Designing a minibinder against a DUF503 domain protein

The surface covered by the binder was a mostly helical face of the DUF503 domain-containing protein from a Syntrophomonadaceae bacterium, with aromatic side chains in the middle and charges around the rim.

The target sequence was: MFVAYGKAEIYLPYSQSLKDKRMLVKGVIDRLRKRFSISVAEIDCHELRQRSIIGFSLVSHQNRDLENFLHVIEETLYFYSDQMEITSFHYEINDVFTP

The starting minibinder, 94 residues long, was: SEEELREKQKEALFNFMVDLIRDFKKARKEKGGELTRKEAISFLREKVLSFFKENGFDEKYSEEFEEVLKESADKDSEDIFFDVLSKLFGIAAQ

The two are predicted to dock like this:
């Protein structure tokens, strides 16, 4: 079994309050969770009005499938590039429970 | 073999999803930031049905795609697009 986990660091240049940031970040997280059926949440920078770190995880029987899914997820975040800047996208894939 | 064909179809679908996201974003920008429902549906039909046909996908997937469009028809263009993308993502996960 292969497990992918990672994070995206986000800068929100137009956010003027924590309420603005939370609304936008929640919208992105809700769309990712609903549409890709992945575990996803804000995992850091909760009190910063212009930064967020979104964490995610997913599993597959094939490493290549995870690489491809992660590429689709990354591209989906870039779809919102007019509203936020994706400053980093990092992940690891581990083979687990394999003797 | 059938397994090799399935793997090629899956790989093509992942690449198609990436391209579709980029192309839809570009089409939106060329129209001043938004597409109408009609424009989004037309864009998606052209791209998705051609992709399924060119890559030998079972007719059931074209039927499922059209159902997604019907169920999403009263939504804005971005929601229609992401409902379709979610369907394609689900197919790739099978």
């Amino acid at each position: 079994m292969f497990v992918a986990y990672g994070k995206a660091e986000i800068y929100l240049p137009y956010s003027q309050s924590l309420k603005d940031k939370r609304m936008l970040v929640k919208g992105v997280i809700d769309r990712l969770r609903k549409r890709f059926s992945i575990s996803v949440a804000e995992i850091d920078c909760h009190e910063l009005r212009q930064r967020s770190i979104i964490g995610f995880s997913l599993v597959s029987h094939q490493n290549r499938d995870l690489e491809n899914f992660l590429h689709v997820i990354e591209e989906t975040l870039y779809f919102y590039s007019d509203q936020m800047e994706i400053t980093s996208f990092h992940y690891e894939i581990n083979d687990v429970f394999t003797p | 073999s059938e397994e090799e064909l399935r793997e090629k179809q899956k790989e093509a679908l992942f690449n198609f999803m990436v391209d579709l996201i980029r192309d839809f974003k570009k089409a939106r920008k060329e129209k001043g930031g938004e597409l109408t429902r009609k424009e989004a549906i037309s864009f998606l039909r052209e791209k998705v049905l051609s992709f399924f046909k060119e890559n030998g996908f079972d007719e059931k997937y074209s039927e499922e795609f059209e159902e997604v469009l019907k169920e999403s028809a009263d939504k804005d263009s971005e929601d229609i697009f992401f409902d379709v993308l979610s369907k394609l993502f689900g197919i790739a996960a099978q």

On the target, Phe36, Phe69, Val72 and Phe79 offered nonpolar surface, bordered by basic Arg31 and Arg35 and acidic Asp65 and Glu75. The binder met this face with helices 1 and 4. All structures and effects described here came from computational prediction, and binding was never measured. Each step was made on the running best and compared with it.

Step 1 introduced E7V, F89M and A92I, which were predicted to be severely damaging. Binder Phe89 had rested against target Phe36, Phe69 and Val72, and binder Glu7 had hydrogen-bonded to target Gln62. The variant could not be placed reliably. Losing the aromatic ring was a plausible cause, though the three substitutions could not be separated.

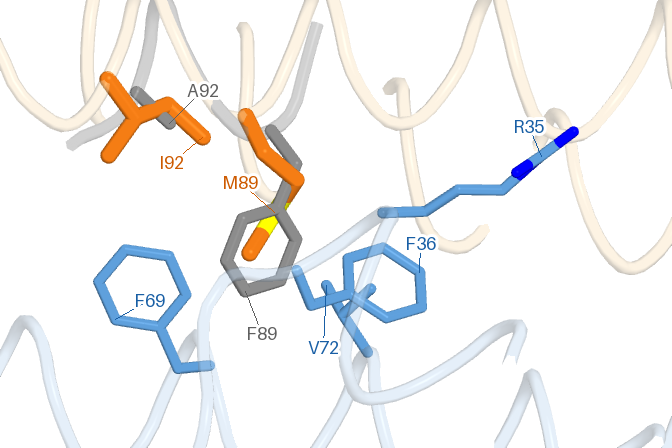
F89M and A92I are shown near target Phe36, Phe69 and Val72, with old side chains gray, new ones orange and target residues blue. Throughout, dashed lines are the polar contacts of just the one model drawn; the discussion ignores those that don't recur across predictions.

Step 2, S86G with A92L, was predicted to be tolerated, with little net change. Glycine gave up the serine's hydrogen bond to the backbone of target Arg35, while leucine made fuller contact with target Phe69 than alanine had. Loss and gain may have cancelled, and the starting design remained the running best.

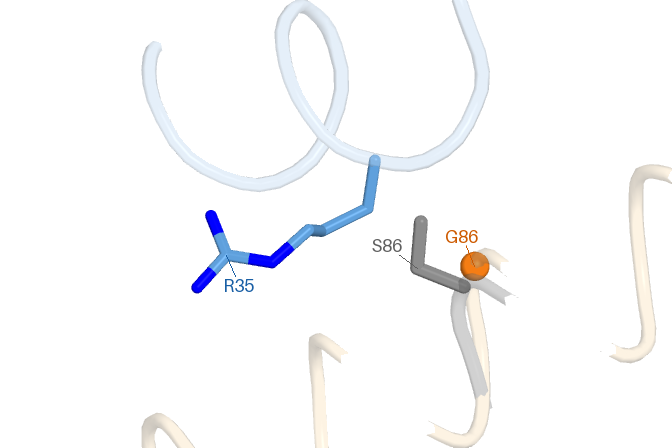
S86G is shown beside target Arg35.

In step 3, I21F, D79K and D83P were predicted to destabilize the complex greatly. Binder Asp79 had formed salt bridges with target Arg31 and Arg35, and binder Asp83 with the latter. No dependable pose emerged, but a lysine facing arginines, a proline within a helix and extra bulk beside target Phe79 were all possible liabilities.

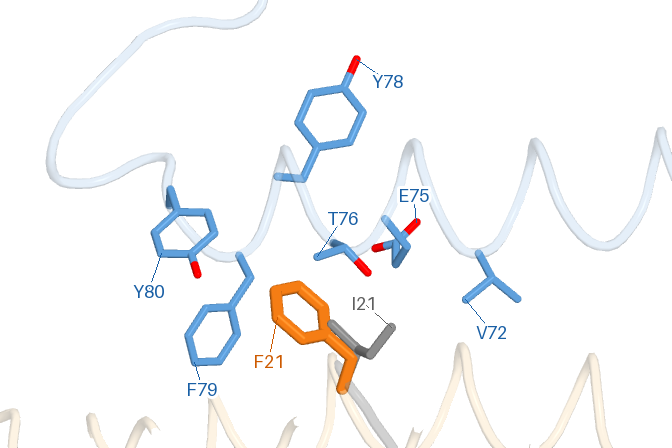
I21F is laid onto the earlier pose, near target Glu75 and Phe79.

Step 4 paired F14A with R28L and was superior by the score. Binder Phe14 had lain against target Asn68 and Phe69, and alanine kept only the asparagine contact. Leucine leaned on target Phe79, as arginine had. An uncharged side chain may have suited that ring better, but the contacts did not clearly explain the gain. Both substitutions were carried forward.

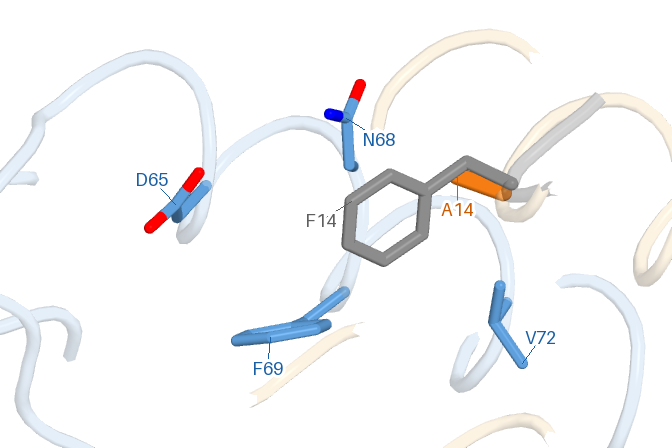
F14A is shown with target Asn68 and Phe69.

Step 5, V18Y with D79Y, was expected to give a much weaker binder. Binder Val18 had fitted among target His71, Val72 and Glu75, where tyrosine may have been too large, and replacing binder Asp79 removed a charge paired with target Arg31. Without a trustworthy pose, both explanations remained inferences.

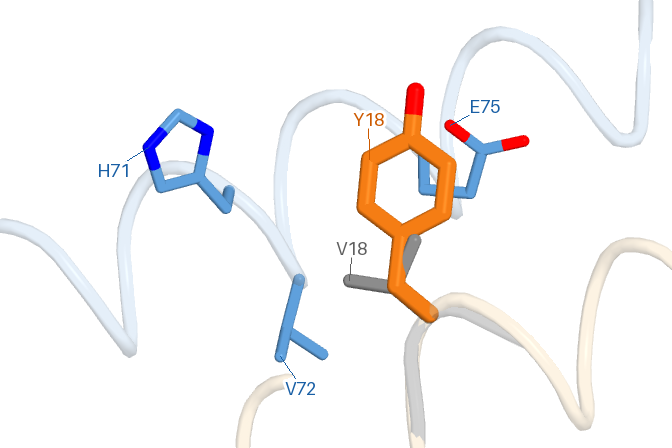
V18Y is laid onto the earlier pose, among target His71, Val72 and Glu75.

With E7T, R22H and F82I, step 6 was far inferior by the score, and its placement was uncertain. Binder Arg22 had formed a salt bridge with target Glu75, which a shorter, mostly neutral histidine would struggle to keep. Binder Phe82 had spanned target Arg31, Arg35, Thr76 and Phe79, probably too broad a site for isoleucine.

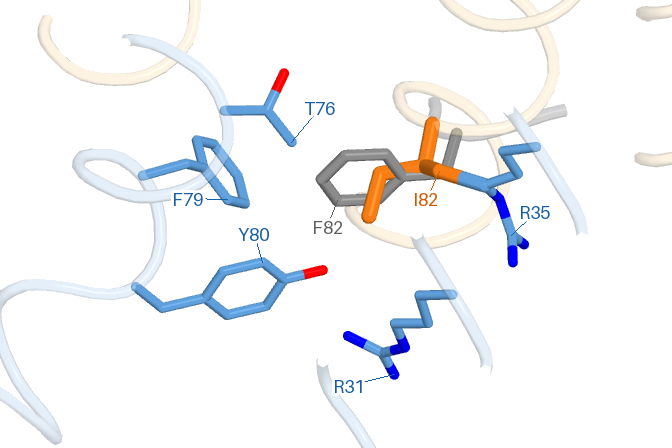
F82I is shown among target Arg31, Arg35, Thr76 and Phe79.

The substitutions of step 7, K10N and F82W, were predicted to be tolerated, without clear gain, and were not kept. Asparagine lost the lysine's salt bridge to target Asp65, while tryptophan retained the phenylalanine's partners. Binder position 82 therefore seemed able to hold a larger aromatic ring.

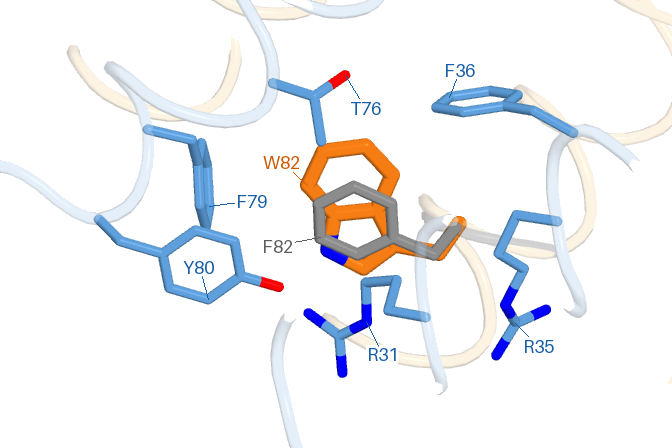
F82W is shown among target Arg31, Arg35, Thr76 and Phe79.

Step 8 brought L28W and D79L, a pair predicted to be very damaging. Leucine could not replace the aspartate's salt bridge to target Arg31, and tryptophan may have fitted poorly where binder Leu28 had met target Phe79. No reliable arrangement was found to show which mattered more.

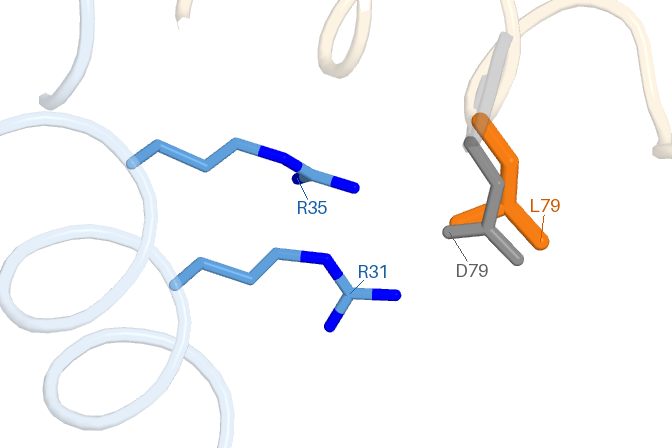
D79L is shown beside target Arg31 and Arg35.

A far weaker binder was expected from step 9, which combined R22M, F24S and F82G. These removed the charge facing target Glu75 and the ring lying between target Arg35 and Phe79. Serine at binder position 24 may also have loosened the binder's own core. The modelled complex was too uncertain to interpret.

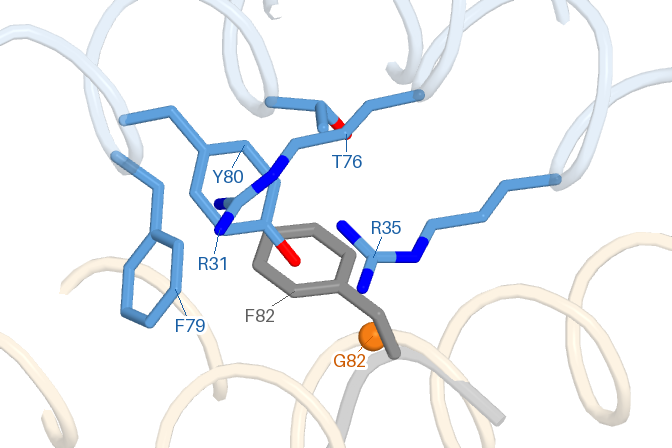
F82G is shown with target Arg35, Thr76 and Phe79.

In step 10, K75E and A92L were predicted to be advantageous. Binder Lys75, in a loop, had sat near the like charge of target Arg35, whereas glutamate made no lasting contact. Binder Leu92 reached target Asn68 and Phe69, and elsewhere binder Lys29 gained a salt bridge to target Asp82. Less repulsion and fuller packing may both have helped. This design became the running best.

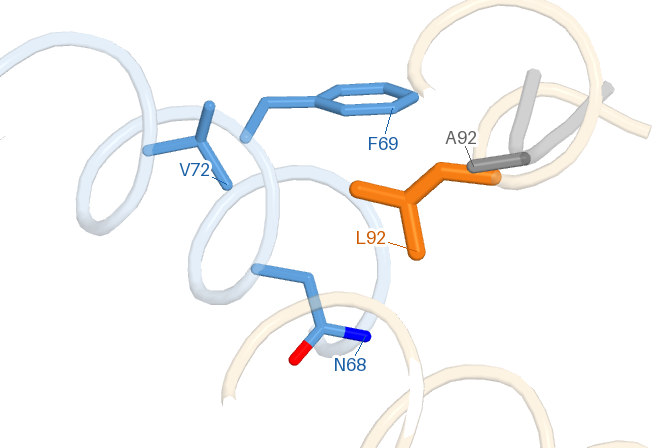
A92L is shown with target Asn68, Phe69 and Val72.

Step 11, K25E with D83P, was predicted to destabilize the complex severely. Binder Lys25 had hydrogen-bonded to target Ser81 and the backbone of target Tyr78 and Phe79. The binder now adopted a different pose, its Glu25 meeting target Arg33 and Ala41, and the salt bridge from binder position 83 to target Arg35 was gone. A new salt bridge was thus no proof of improvement.

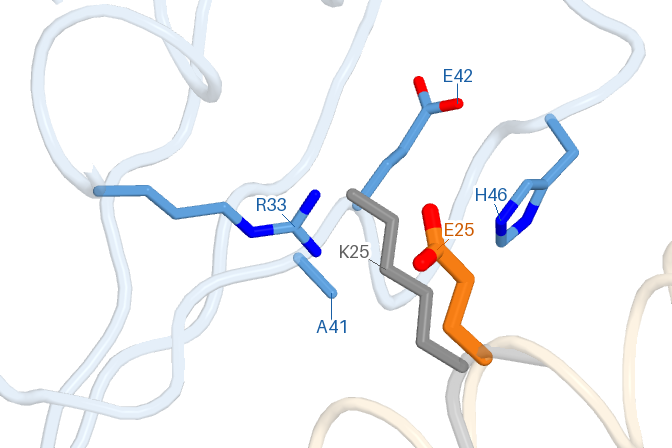
K25E is shown near target Arg33 and Ala41, with the old binder laid onto the new pose.

Step 12 combined E78D, F82L and S86A and was markedly inferior by the score. The shorter aspartate lost the salt bridge to target Arg31. Leucine kept only target Arg35 among the ring's partners, and alanine lost the hydrogen bond to that arginine's backbone. These seemingly conservative substitutions together stripped much of the contact from helix 4.

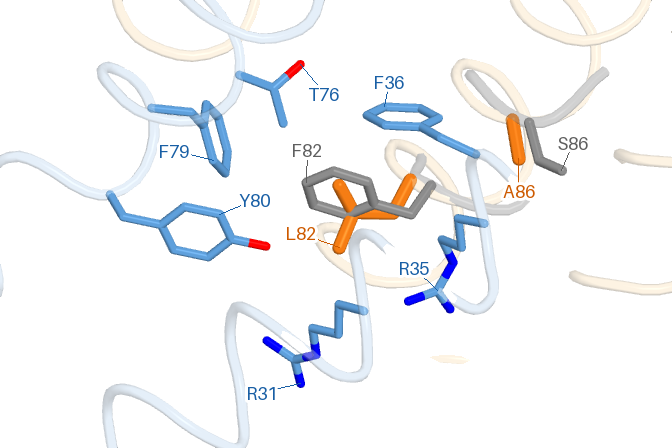
F82L and S86A are shown with target Arg31, Arg35 and Phe79.

D74Q and F89G, in step 13, were predicted to be highly damaging. Binder loop position 74 had no persistent target contact before or after. Glycine at binder position 89 only grazed target Phe69 and let go of target Phe36 and Val72, making the missing ring the likelier cause.

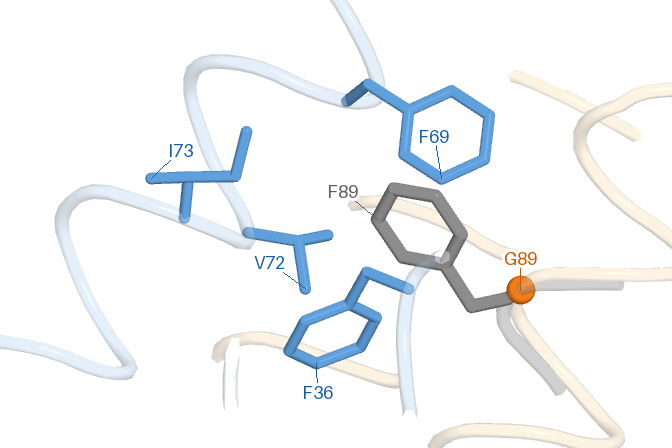
F89G is shown with target Phe36, Phe69 and Val72.

Step 14 introduced E7H and S86W, and the result was expected to be a much weaker binder. Histidine kept the hydrogen bond to target Gln62 and leaned on target Arg64, which lost its salt bridge to binder Glu11. Tryptophan lay against target Arg35 and Phe36 without the serine's hydrogen bond. Its bulk may have been awkward so close to the target helix.

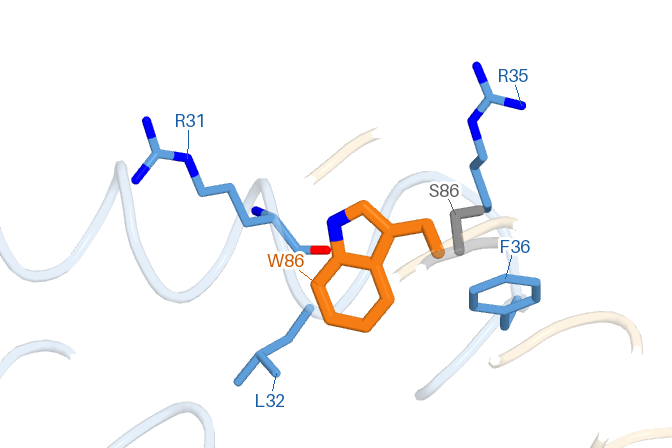
S86W is shown beside target Arg35 and Phe36.

In step 15, F82M and F89L made the design far inferior by the score. Methionine held target Arg35 and Phe79 but lost target Arg31 and Thr76, while leucine kept the partners of the ring it replaced. Hydrophobicity alone was apparently insufficient at one or both positions.

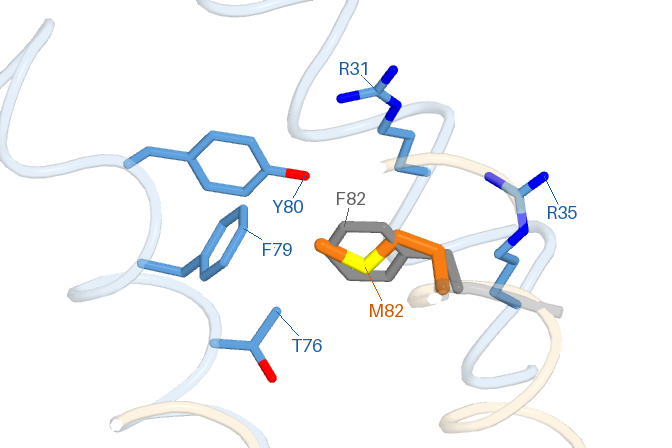
F82M is shown among target Arg31, Arg35, Thr76 and Phe79.

Step 16 paired L28W with F89L and was predicted to destabilize the complex substantially. Tryptophan did not keep the contact that binder Leu28 had made with target Phe79. Binder Leu89 again touched target Phe36, Phe69 and Val72, though perhaps less snugly than a flat ring.

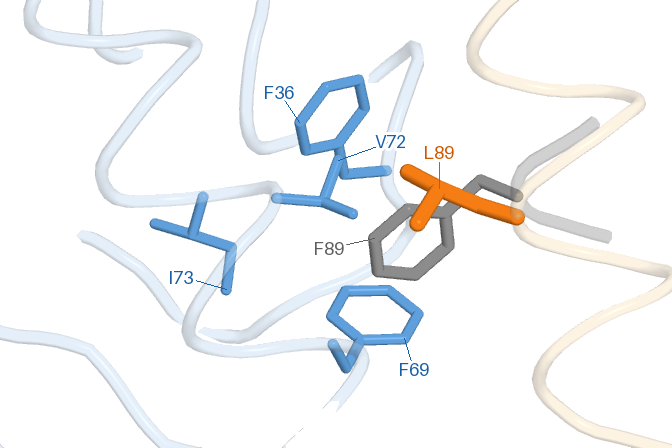
F89L is shown with target Phe36, Phe69 and Val72.

For step 17, E7A and L92V were predicted to be strongly damaging. Alanine lost the hydrogen bond to target Gln62, and valine kept target Phe69 but no longer reached target Asn68. Valine's shorter reach and lower helix preference may have contributed, as may the missing hydrogen bond.

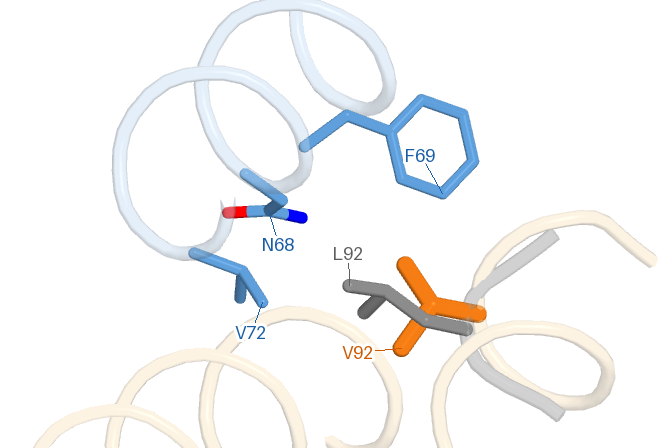
L92V is shown with target Asn68 and Phe69.

Step 18 combined L28M, K38E and S86G, which were predicted to stabilize the complex. Methionine maintained contact with target Phe79, and binder position 38, in helix 2, had no regular target partner in either form. Glycine only brushed target Arg35 and Phe36, while binder Phe89 gained target Ile73. Removing the serine side chain may have let helix 4 settle, but the contacts singled out no cause. All three substitutions were kept.

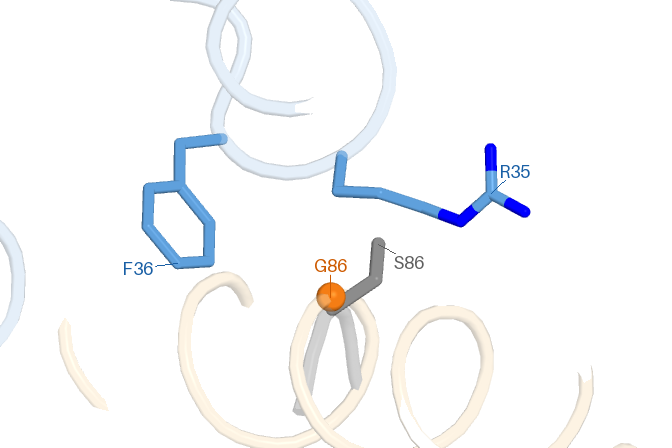
S86G is shown beside target Arg35 and Phe36.

Step 19, with R22K, D79Q and G86L, was expected to yield a far weaker binder, and it found no convincing pose. Lysine preserved the charge that had faced target Glu75, but glutamine removed the one paired with target Arg31. Leucine added bulk beside target Arg35 and Phe36, where space may have been limited.

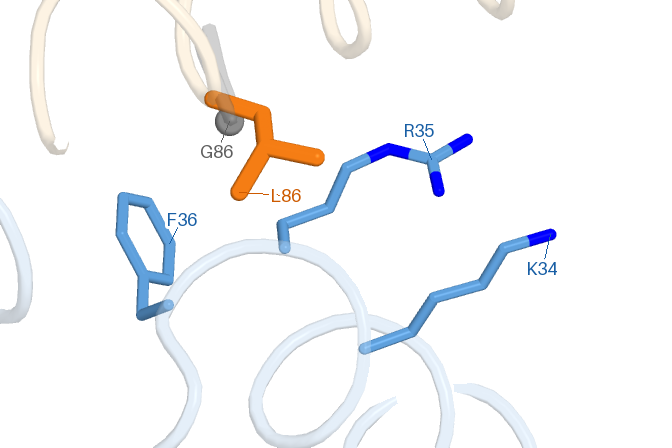
G86L is shown beside target Lys34, Arg35 and Phe36.

The best design overall came from step 18. It carried F14A, R28M, K38E, K75E, S86G and A92L, was far superior to the start by the score, and had a confidently predicted interface.

Its sequence was: SEEELREKQKEALANFMVDLIRDFKKAMKEKGGELTREEAISFLREKVLSFFKENGFDEKYSEEFEEVLKESADEDSEDIFFDVLGKLFGILAQ

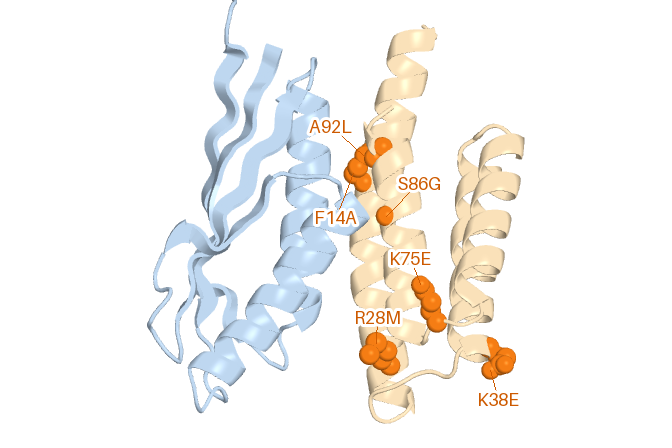
The final complex is shown with the target pale blue, the binder pale orange and side chains that differ from the start as orange spheres.

Against this target, the predictions favored aromatic anchors on binder helix 4: phenylalanine or tryptophan at position 82, between target Arg35 and Phe79, and phenylalanine at position 89, against target Phe36, Phe69 and Val72. Around them, they favored acidic binder residues at 78, 79 and 83 facing target Arg31 and Arg35, a small residue at binder position 86, and leucine at 92. On helix 1, the favored design used Val18, Ile21 and Met28 for packing, needed only alanine at 14, and presented Lys10, Arg22, Lys25 and Lys29 to the target's acidic rim.

The predictions disfavored variants that replaced the anchors with nonaromatic residues, removed the charge at binder position 79, or placed proline at 83, tryptophan at 28 or bulk at 86. Because substitutions always came in groups, these preferences were inferred from patterns across the steps.